Engineer: A phenylalanine on one strand of the bacterial ATP synthase epsilon chain sits at the heart of the site our minibinder covers.

The target sequence is: MSKFLLEIITPEKQFFKGEVESINIPSLGGACTIMAGHQPMVFATEPGMITIVEEGRTREAFMSEGFIEVRPDETIAFSEAVEWPEDIDERRAKEAKERAEEMLRRNRSAAEYKLNRIALQRAFARLRVKHHGDAGWKDE

The starting binder, our first parent, is: MSEKEKKKRVKKGKKILDKYLKEFEKIEIDPLEFGEEFDKYFNKKIKKFFKIVDVIKKYDLLNDPDTLKELSSSMGEMLKFIKEYAL

Backbone model:
Amino acid sequence: MSKFLLEIITPEKQFFKGEVESINIPSLGGACTIMAGHQPMVFATEPGMITIVEEGRTREAFMSEGFIEVRPDETIAFSEAVEWPEDIDERRAKEAKERAEEMLRRNRSAAEYKLNRIALQRAFARLRVKHHGDAGWKDE
Amino acid sequence: MSEKEKKKRVKKGKKILDKYLKEFEKIEIDPLEFGEEFDKYFNKKIKKFFKIVDVIKKYDLLNDPDTLKELSSSMGEMLKFIKEYAL
């Protein structure tokens, strides 16, 4: 299987660096899968689940809003937060979801709506990654 | 690499980084601009952002706290425009 170098960087650290077979990422136009030889591009990402295939094994993580540059020999992703399922605090994610839902009901402006919609999307994505990761690894 | 050589490399890298950070900051996106004019400046600014990334990688600056702070600030600015216009 062809591989490419993937780097994922957050403000606090280099979250991931390694040769991978693919990464699936939530983009603004829908999910995008990057493989070796993918056309060079730059695009924005939305909060969601990313899926990395490394040595035939699938790894899932939450990735917040960010952007990605696909280069001929590597792909570099930048995001404000990237978290493995085991590092996600489910209670805090549920609380964040509830706060965002309440703020959306009280929405007073288009700007407030966009901010709270993204906050809700981050919370949903964290919970999805947490529940999916727990179920998948524990069942096996 | 000796400790002296590592220190010289970091100092050189930070000097180049400061230059690119200044160039990045000079590219202003008027929030009242839309359409082709907005796209022009946004594309110019994001290209400069990735040149900053290249310098950080070339000189191995990711472990430097000041560099990470500057990268985080530049990232935040780009993410602000993405949220405003791409979403």

How do they meet?

Analyst: Every structure and binding change here comes from a model's prediction for each variant, with nothing measured. That phenylalanine is the target's Phe67, which forms a hydrophobic patch with Phe78. The binder covers it with Ile46, Phe49, Phe50 and Val53 from helix 2, and Leu71, Met75, Met78, Leu79 and Ile82 from helix 3. Salt bridges line the edges.

Engineer: Does changing alanine 86 to leucine and leucine 87 to isoleucine leave binding intact?

Analyst: Yes, predicted binding is essentially untouched. At the binder's tip, Leu86 settles against target Leu28, while residue 87 trades the target's Leu28, Glu46 and Ile118 for Lys114 and Leu115. The exchanges may cancel out, and the parent stays.

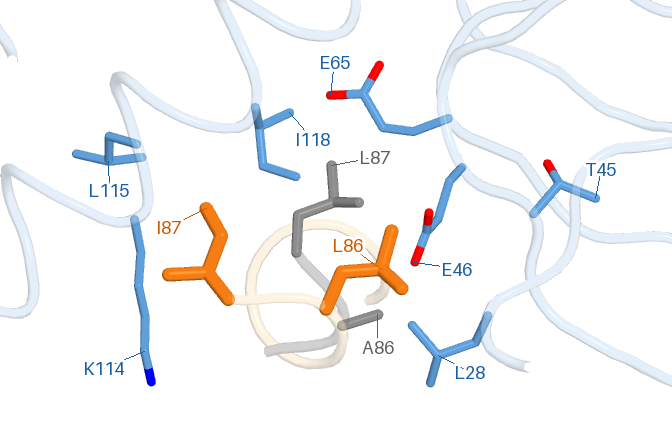
Alanine 86 to leucine and leucine 87 to isoleucine, old side chains gray and new orange, with target Leu28, Lys114 and Leu115 in blue. The close-ups each come from a single predicted structure, whose polar contacts are dashed; the text goes by what most predictions agree on, which may be fewer bonds.

Engineer: Assume we change phenylalanine 50 to valine and isoleucine 82 to methionine. Is binding predicted to drop?

Analyst: Yes, it's predicted to drop. In the parent both residues touch target Phe67, and Phe50 also reaches the target's Val42, Glu69 and Phe78. The mutant has no reliable placement, so disturbed packing around Phe67 is only a guess.

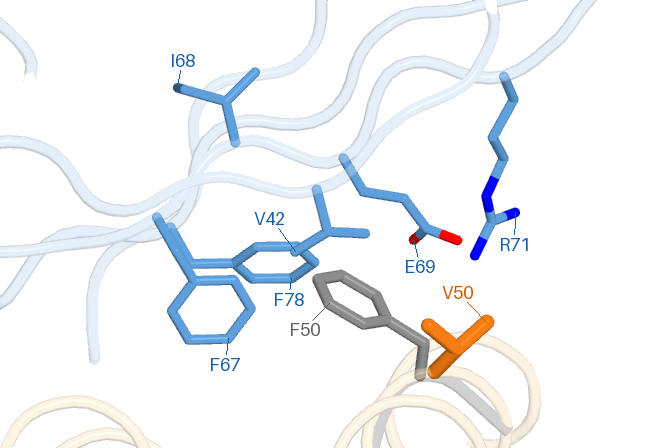
Phenylalanine 50 to valine, with target Val42, Phe67, Glu69 and Phe78.

Engineer: Does the mutant with phenylalanine 50 to tyrosine and isoleucine 82 to asparagine show enhanced affinity over the parent?

Analyst: No, predicted affinity is diminished. Its docking is uncertain, but both mutations bring polar groups to positions that faced target Phe67, where burying them could be costly.

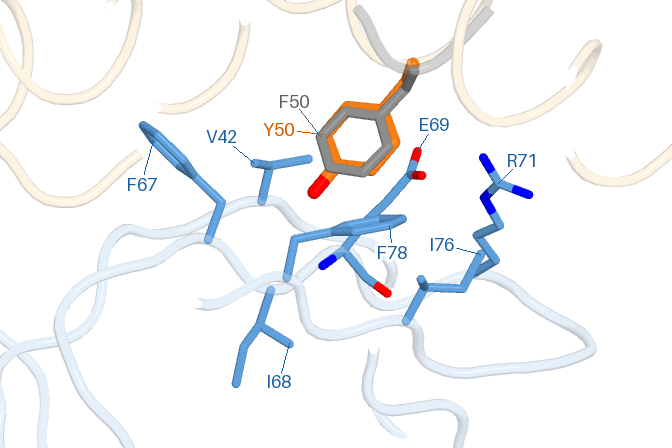
Phenylalanine 50 to tyrosine, with target Phe67, Glu69 and Phe78.

Engineer: Does binding survive isoleucine 46 to methionine and phenylalanine 50 to leucine?

Analyst: Yes, and it's predicted to improve greatly, making this the new parent. Met46 keeps the contact with target Phe67. Leu50 retains only target Glu69, and binder Leu71 leaves target Phe78. Those losses don't explain the gain, though a flexible methionine and a smaller neighbour may seat helix 2 better.

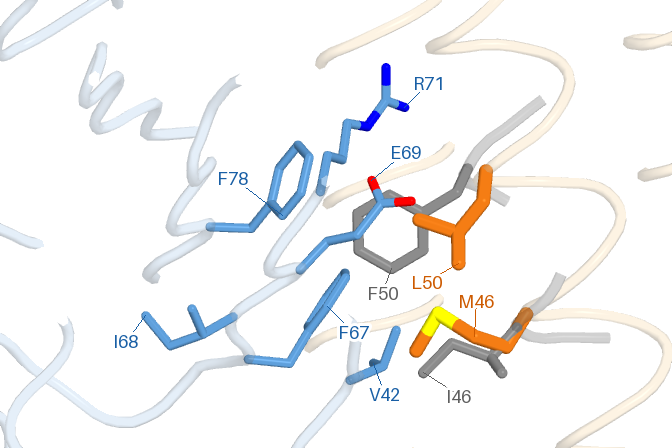
Isoleucine 46 to methionine and phenylalanine 50 to leucine, with target Phe67 and Glu69.

Engineer: Suppose we change methionine 46 to isoleucine and serine 72 to tyrosine. Is binding expected to fall?

Analyst: Yes, it's expected to fall steeply. Ile46 loses target Phe67 and only grazes Val42. On helix 3, Tyr72 still touches target Pro11 but lacks serine's hydrogen bond to its backbone. Either loss could matter.

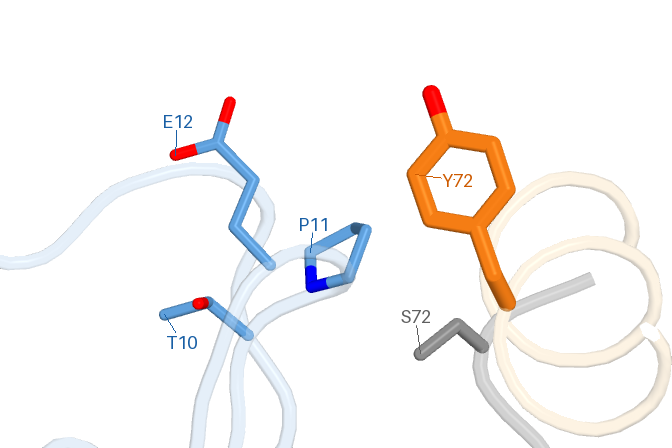
Serine 72 to tyrosine, with target Thr10, Pro11 and Glu12.

Engineer: Do valine 53 to leucine and leucine 79 to threonine enhance affinity?

Analyst: No, modelled affinity is much diminished, and no dependable complex emerges. The parent's Val53 touches target Phe78, while Leu79 spans the target's Gly66, Phe67, Ser79 and Glu80. Threonine may be too short and polar for that surface, though its effect isn't isolated.

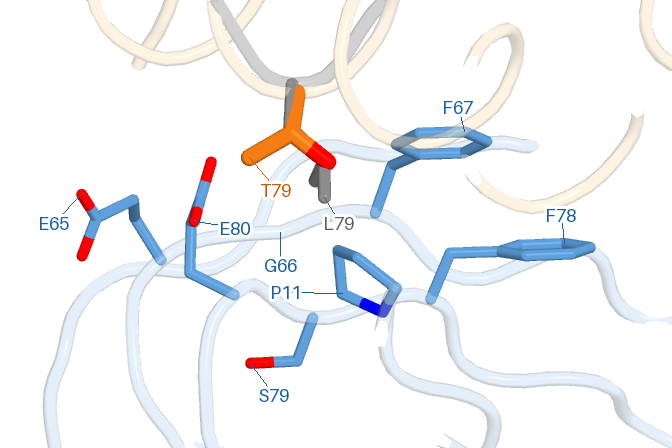
Leucine 79 to threonine, overlaid on the parent's pose, with target Gly66, Phe67 and Glu80.

Engineer: Do leucine 79 to methionine and leucine 87 to tyrosine leave binding intact?

Analyst: No, they severely impair predicted binding. Met79 trades target Ser79 for Glu65, and Tyr87 adds a hydrogen bond to the backbone of target Thr45. However, binder Ile82 loses target Ala44, and binder Glu84 loses its backbone hydrogen bond to target Lys114. Accommodating the new side chains may displace helix 3.

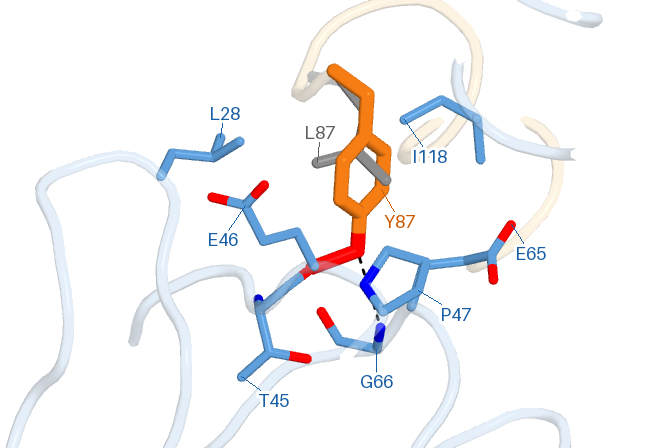
Leucine 87 to tyrosine, with target Leu28, Thr45, Glu46 and Ile118.

Engineer: Assume lysine 57 to glutamate and leucine 87 to lysine are introduced. Is binding predicted to drop?

Analyst: Yes, it's predicted to drop sharply, with no trustworthy pose. The parent's Lys57, on helix 2, forms salt bridges with target Glu7 and Glu74, and its Leu87 lies against target Leu28 and Ile118. Charge repulsion or lost hydrophobic packing might contribute, but this pair can't separate them.

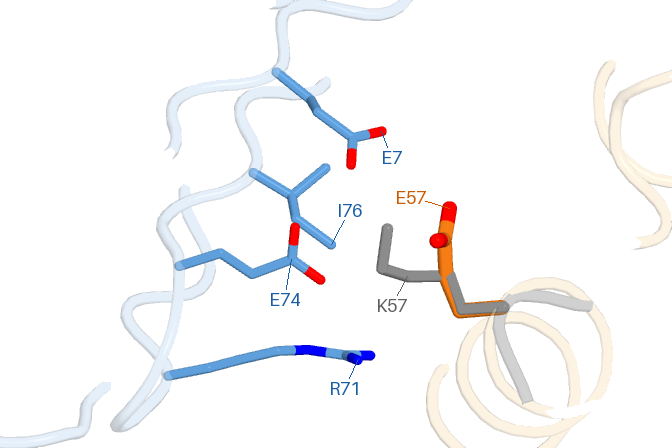
Lysine 57 to glutamate, overlaid on the parent's pose, with target Glu7 and Glu74.

Engineer: Is affinity enhanced by methionine 46 to isoleucine with serine 73 to threonine?

Analyst: No, computed affinity is greatly diminished. Residue 46 moves from target Phe67 to Val42, while residue 73 makes no lasting contact in either form. Helix 3 also loses its hydrogen bond to target Pro11 and its packing against Ile9 and Ser79, suggesting a wider loosening.

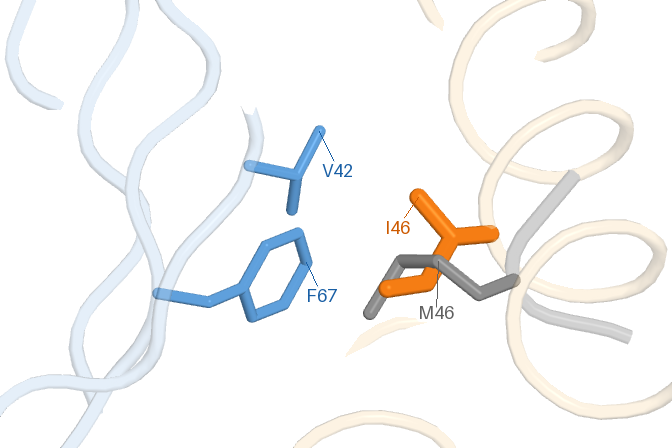
Methionine 46 to isoleucine, with target Val42 and Phe67.

Engineer: Does binding hold with valine 53 to phenylalanine and phenylalanine 81 to leucine?

Analyst: Yes, and predicted binding improves, so both pass into the parent. Valine reached only target Phe78, whereas Phe53 also covers the target's Ile9 and Ile76. Binder Leu50 gains Phe78 too, while binder Lys57 leaves Ile76 and nears target Arg71. Residue 81 has no steady contact, so the ring filling out the hydrophobic patch is the likelier cause, though unproven.

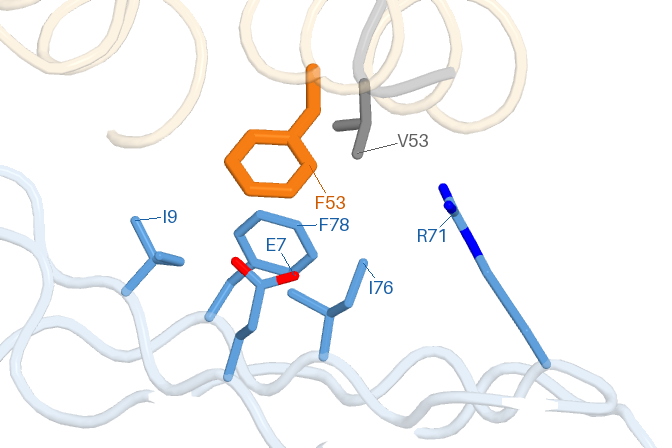
Valine 53 to phenylalanine, with target Ile9, Ile76 and Phe78.

Engineer: Suppose we change lysine 57 to arginine and leucine 87 to glutamine. Should binding drop?

Analyst: Yes, a large drop is predicted. Arg57 keeps the salt bridges to target Glu7 and Glu74, and residue 87 merely brushes target Lys114 before and after. The contacts don't explain this one.

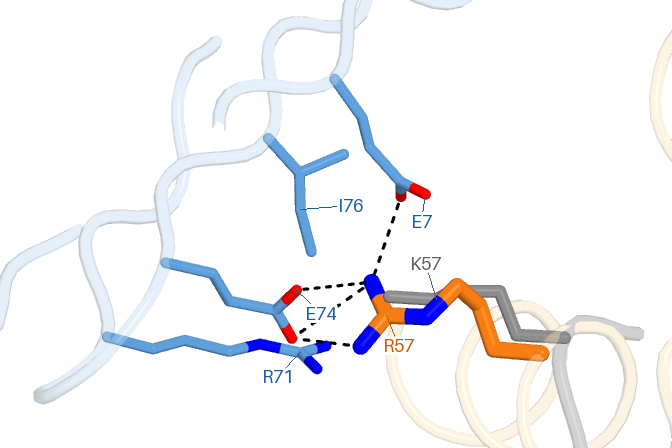
Lysine 57 to arginine, with target Glu7, Arg71 and Glu74.

Engineer: Does the mutant with phenylalanine 38 to alanine and glutamate 84 to isoleucine show enhanced affinity?

Analyst: Yes, predicted affinity is enhanced, and it becomes the parent. Residue 38, on helix 2, has no stable target contact either way. Residue 84 goes from skimming target Lys114 to making a backbone hydrogen bond with it. That bond needs no particular side chain, so the benefit may come indirectly from how helix 3 sits.

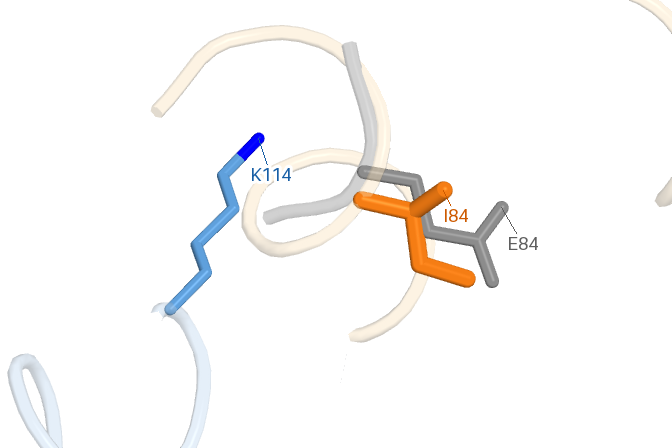
Glutamate 84 to isoleucine, with target Lys114.

Engineer: Do methionine 46 to isoleucine and lysine 57 to glutamate leave binding intact?

Analyst: Yes, modelled binding is about the same, and the parent stays. This time Ile46 keeps target Phe67, so that contact may matter more than methionine itself. Glu57 replaces the salt bridges with like charges beside target Glu7 and Glu74, suggesting those bridges are dispensable in this parent.

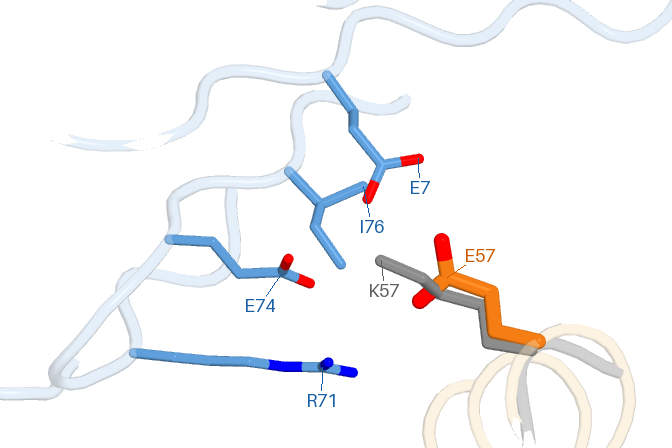
Lysine 57 to glutamate, with target Glu7, Arg71 and Glu74.

Engineer: Assume phenylalanine 49 to valine and leucine 79 to asparagine. Is binding predicted to fall?

Analyst: Yes, it's predicted to fall a long way, and the mutant can't be placed with confidence. The parent's Phe49 bridges target Phe67 and Phe78, and its Leu79 stretches from target Pro11 to Phe67. Shrinking one and making the other polar probably strips the interface's core.

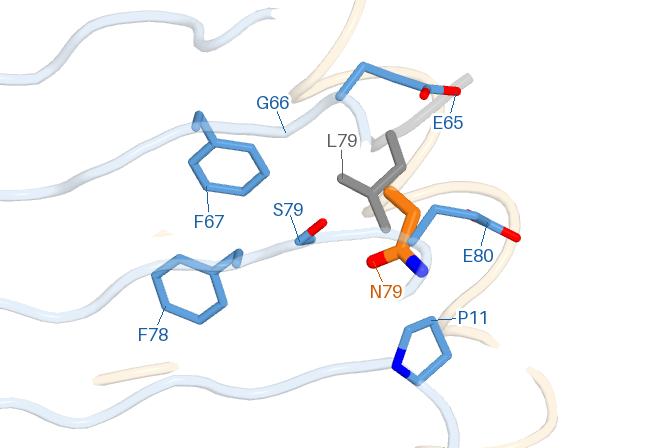
Leucine 79 to asparagine, overlaid on the parent's pose, with target Pro11, Gly66 and Phe67.

Engineer: Do leucine 62 to alanine and isoleucine 82 to methionine enhance affinity over the parent?

Analyst: No, expected affinity is far lower, with the pose unresolved. The parent's Leu62, in a loop, hardly reaches target Gln14, while Ile82 fits against target Ala44 and Phe67. Isoleucine's branched shape may matter there, or Leu62 may support the binder's own fold.

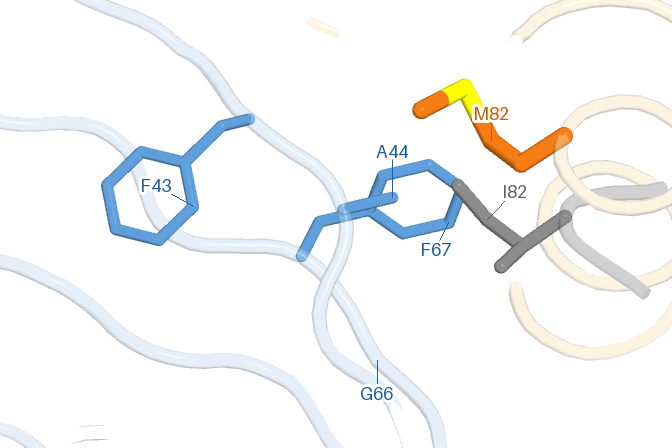
Isoleucine 82 to methionine, with target Ala44 and Phe67.

Engineer: Does binding withstand methionine 46 to glycine and methionine 78 to isoleucine?

Analyst: No, predicted binding is badly impaired. Ile78 still meets target Phe67, but Gly46 has no side chain to reach it. Glycine may also destabilize helix 2.

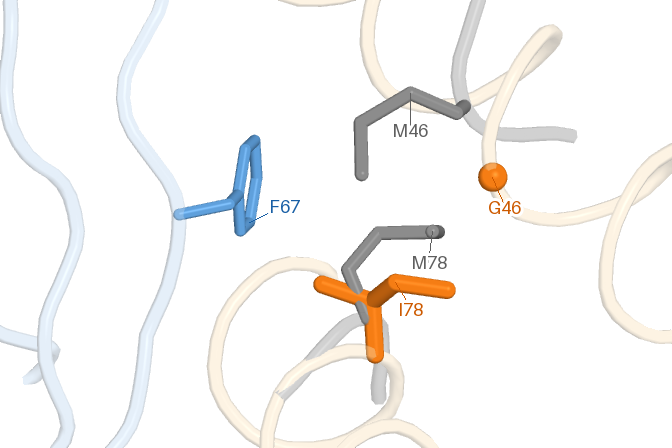
Methionine 46 to glycine and methionine 78 to isoleucine, with target Phe67.

Engineer: Suppose we change serine 72 to phenylalanine and isoleucine 82 to lysine. Is a drop predicted?

Analyst: Yes, binding is predicted to drop. The binder shifts, and Phe72 spreads over the target's Ile9, Thr10, Pro11, Phe78 and Ser79, without serine's hydrogen bond. Lys82 keeps target Ala44, but both it and binder Phe49 lose Phe67. The added packing apparently can't compensate.

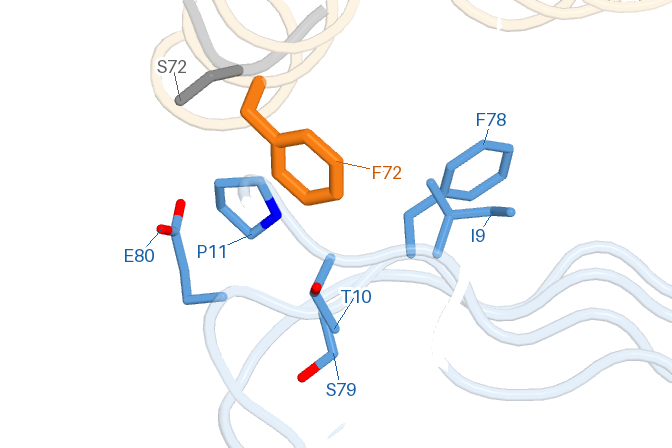
Serine 72 to phenylalanine, with target Ile9, Pro11 and Phe78.

Engineer: Which design comes out best overall?

Analyst: The one carrying phenylalanine 38 to alanine, isoleucine 46 to methionine, phenylalanine 50 to leucine, valine 53 to phenylalanine, phenylalanine 81 to leucine and glutamate 84 to isoleucine. It has a confidently modelled interface and is predicted to bind far better than the start.

Its sequence is: MSEKEKKKRVKKGKKILDKYLKEFEKIEIDPLEFGEEADKYFNKKMKKFLKIFDVIKKYDLLNDPDTLKELSSSMGEMLKLIKIYAL

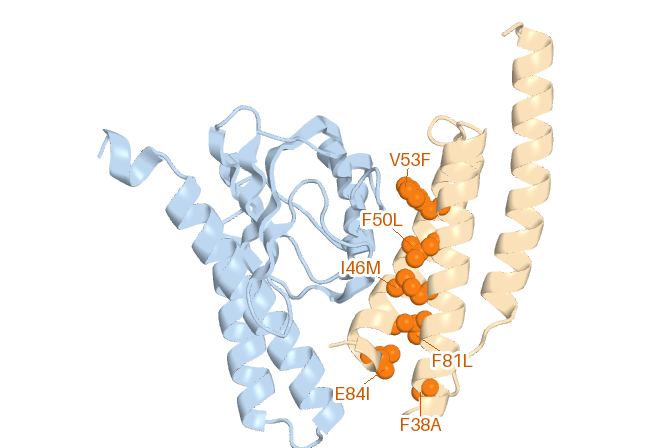
The final complex, with the target pale blue, the binder pale orange and side chains that differ from the start as orange spheres.

Engineer: So what does this target want from a binder?

Analyst: The predictions favor hydrophobic cover for target Phe67, supplied by the binder's Met46, Phe49, Met78, Leu79 and Ile82. Over target Phe78 they favor binder Leu50, Met75 and an aromatic residue at 53 that also reaches target Ile9 and Ile76. Around that core, the best design uses a small Ser72 to hydrogen-bond with target Pro11, and the backbone at 84 and 87 to hold target Lys114. Binder Asp54 and Lys83 pair with target Arg71 and Glu65, though neither is varied, while the charge at binder position 57 looks negotiable.

Because the mutations come in pairs, single-residue lessons remain inferences. Still, the predictions argue against replacing the binder's Leu79 or Ile82, putting glycine at 46, shrinking 49, placing a bulky ring at 72, or giving 87 a polar side chain. Above all, they favor keeping both helices packed against target Phe67.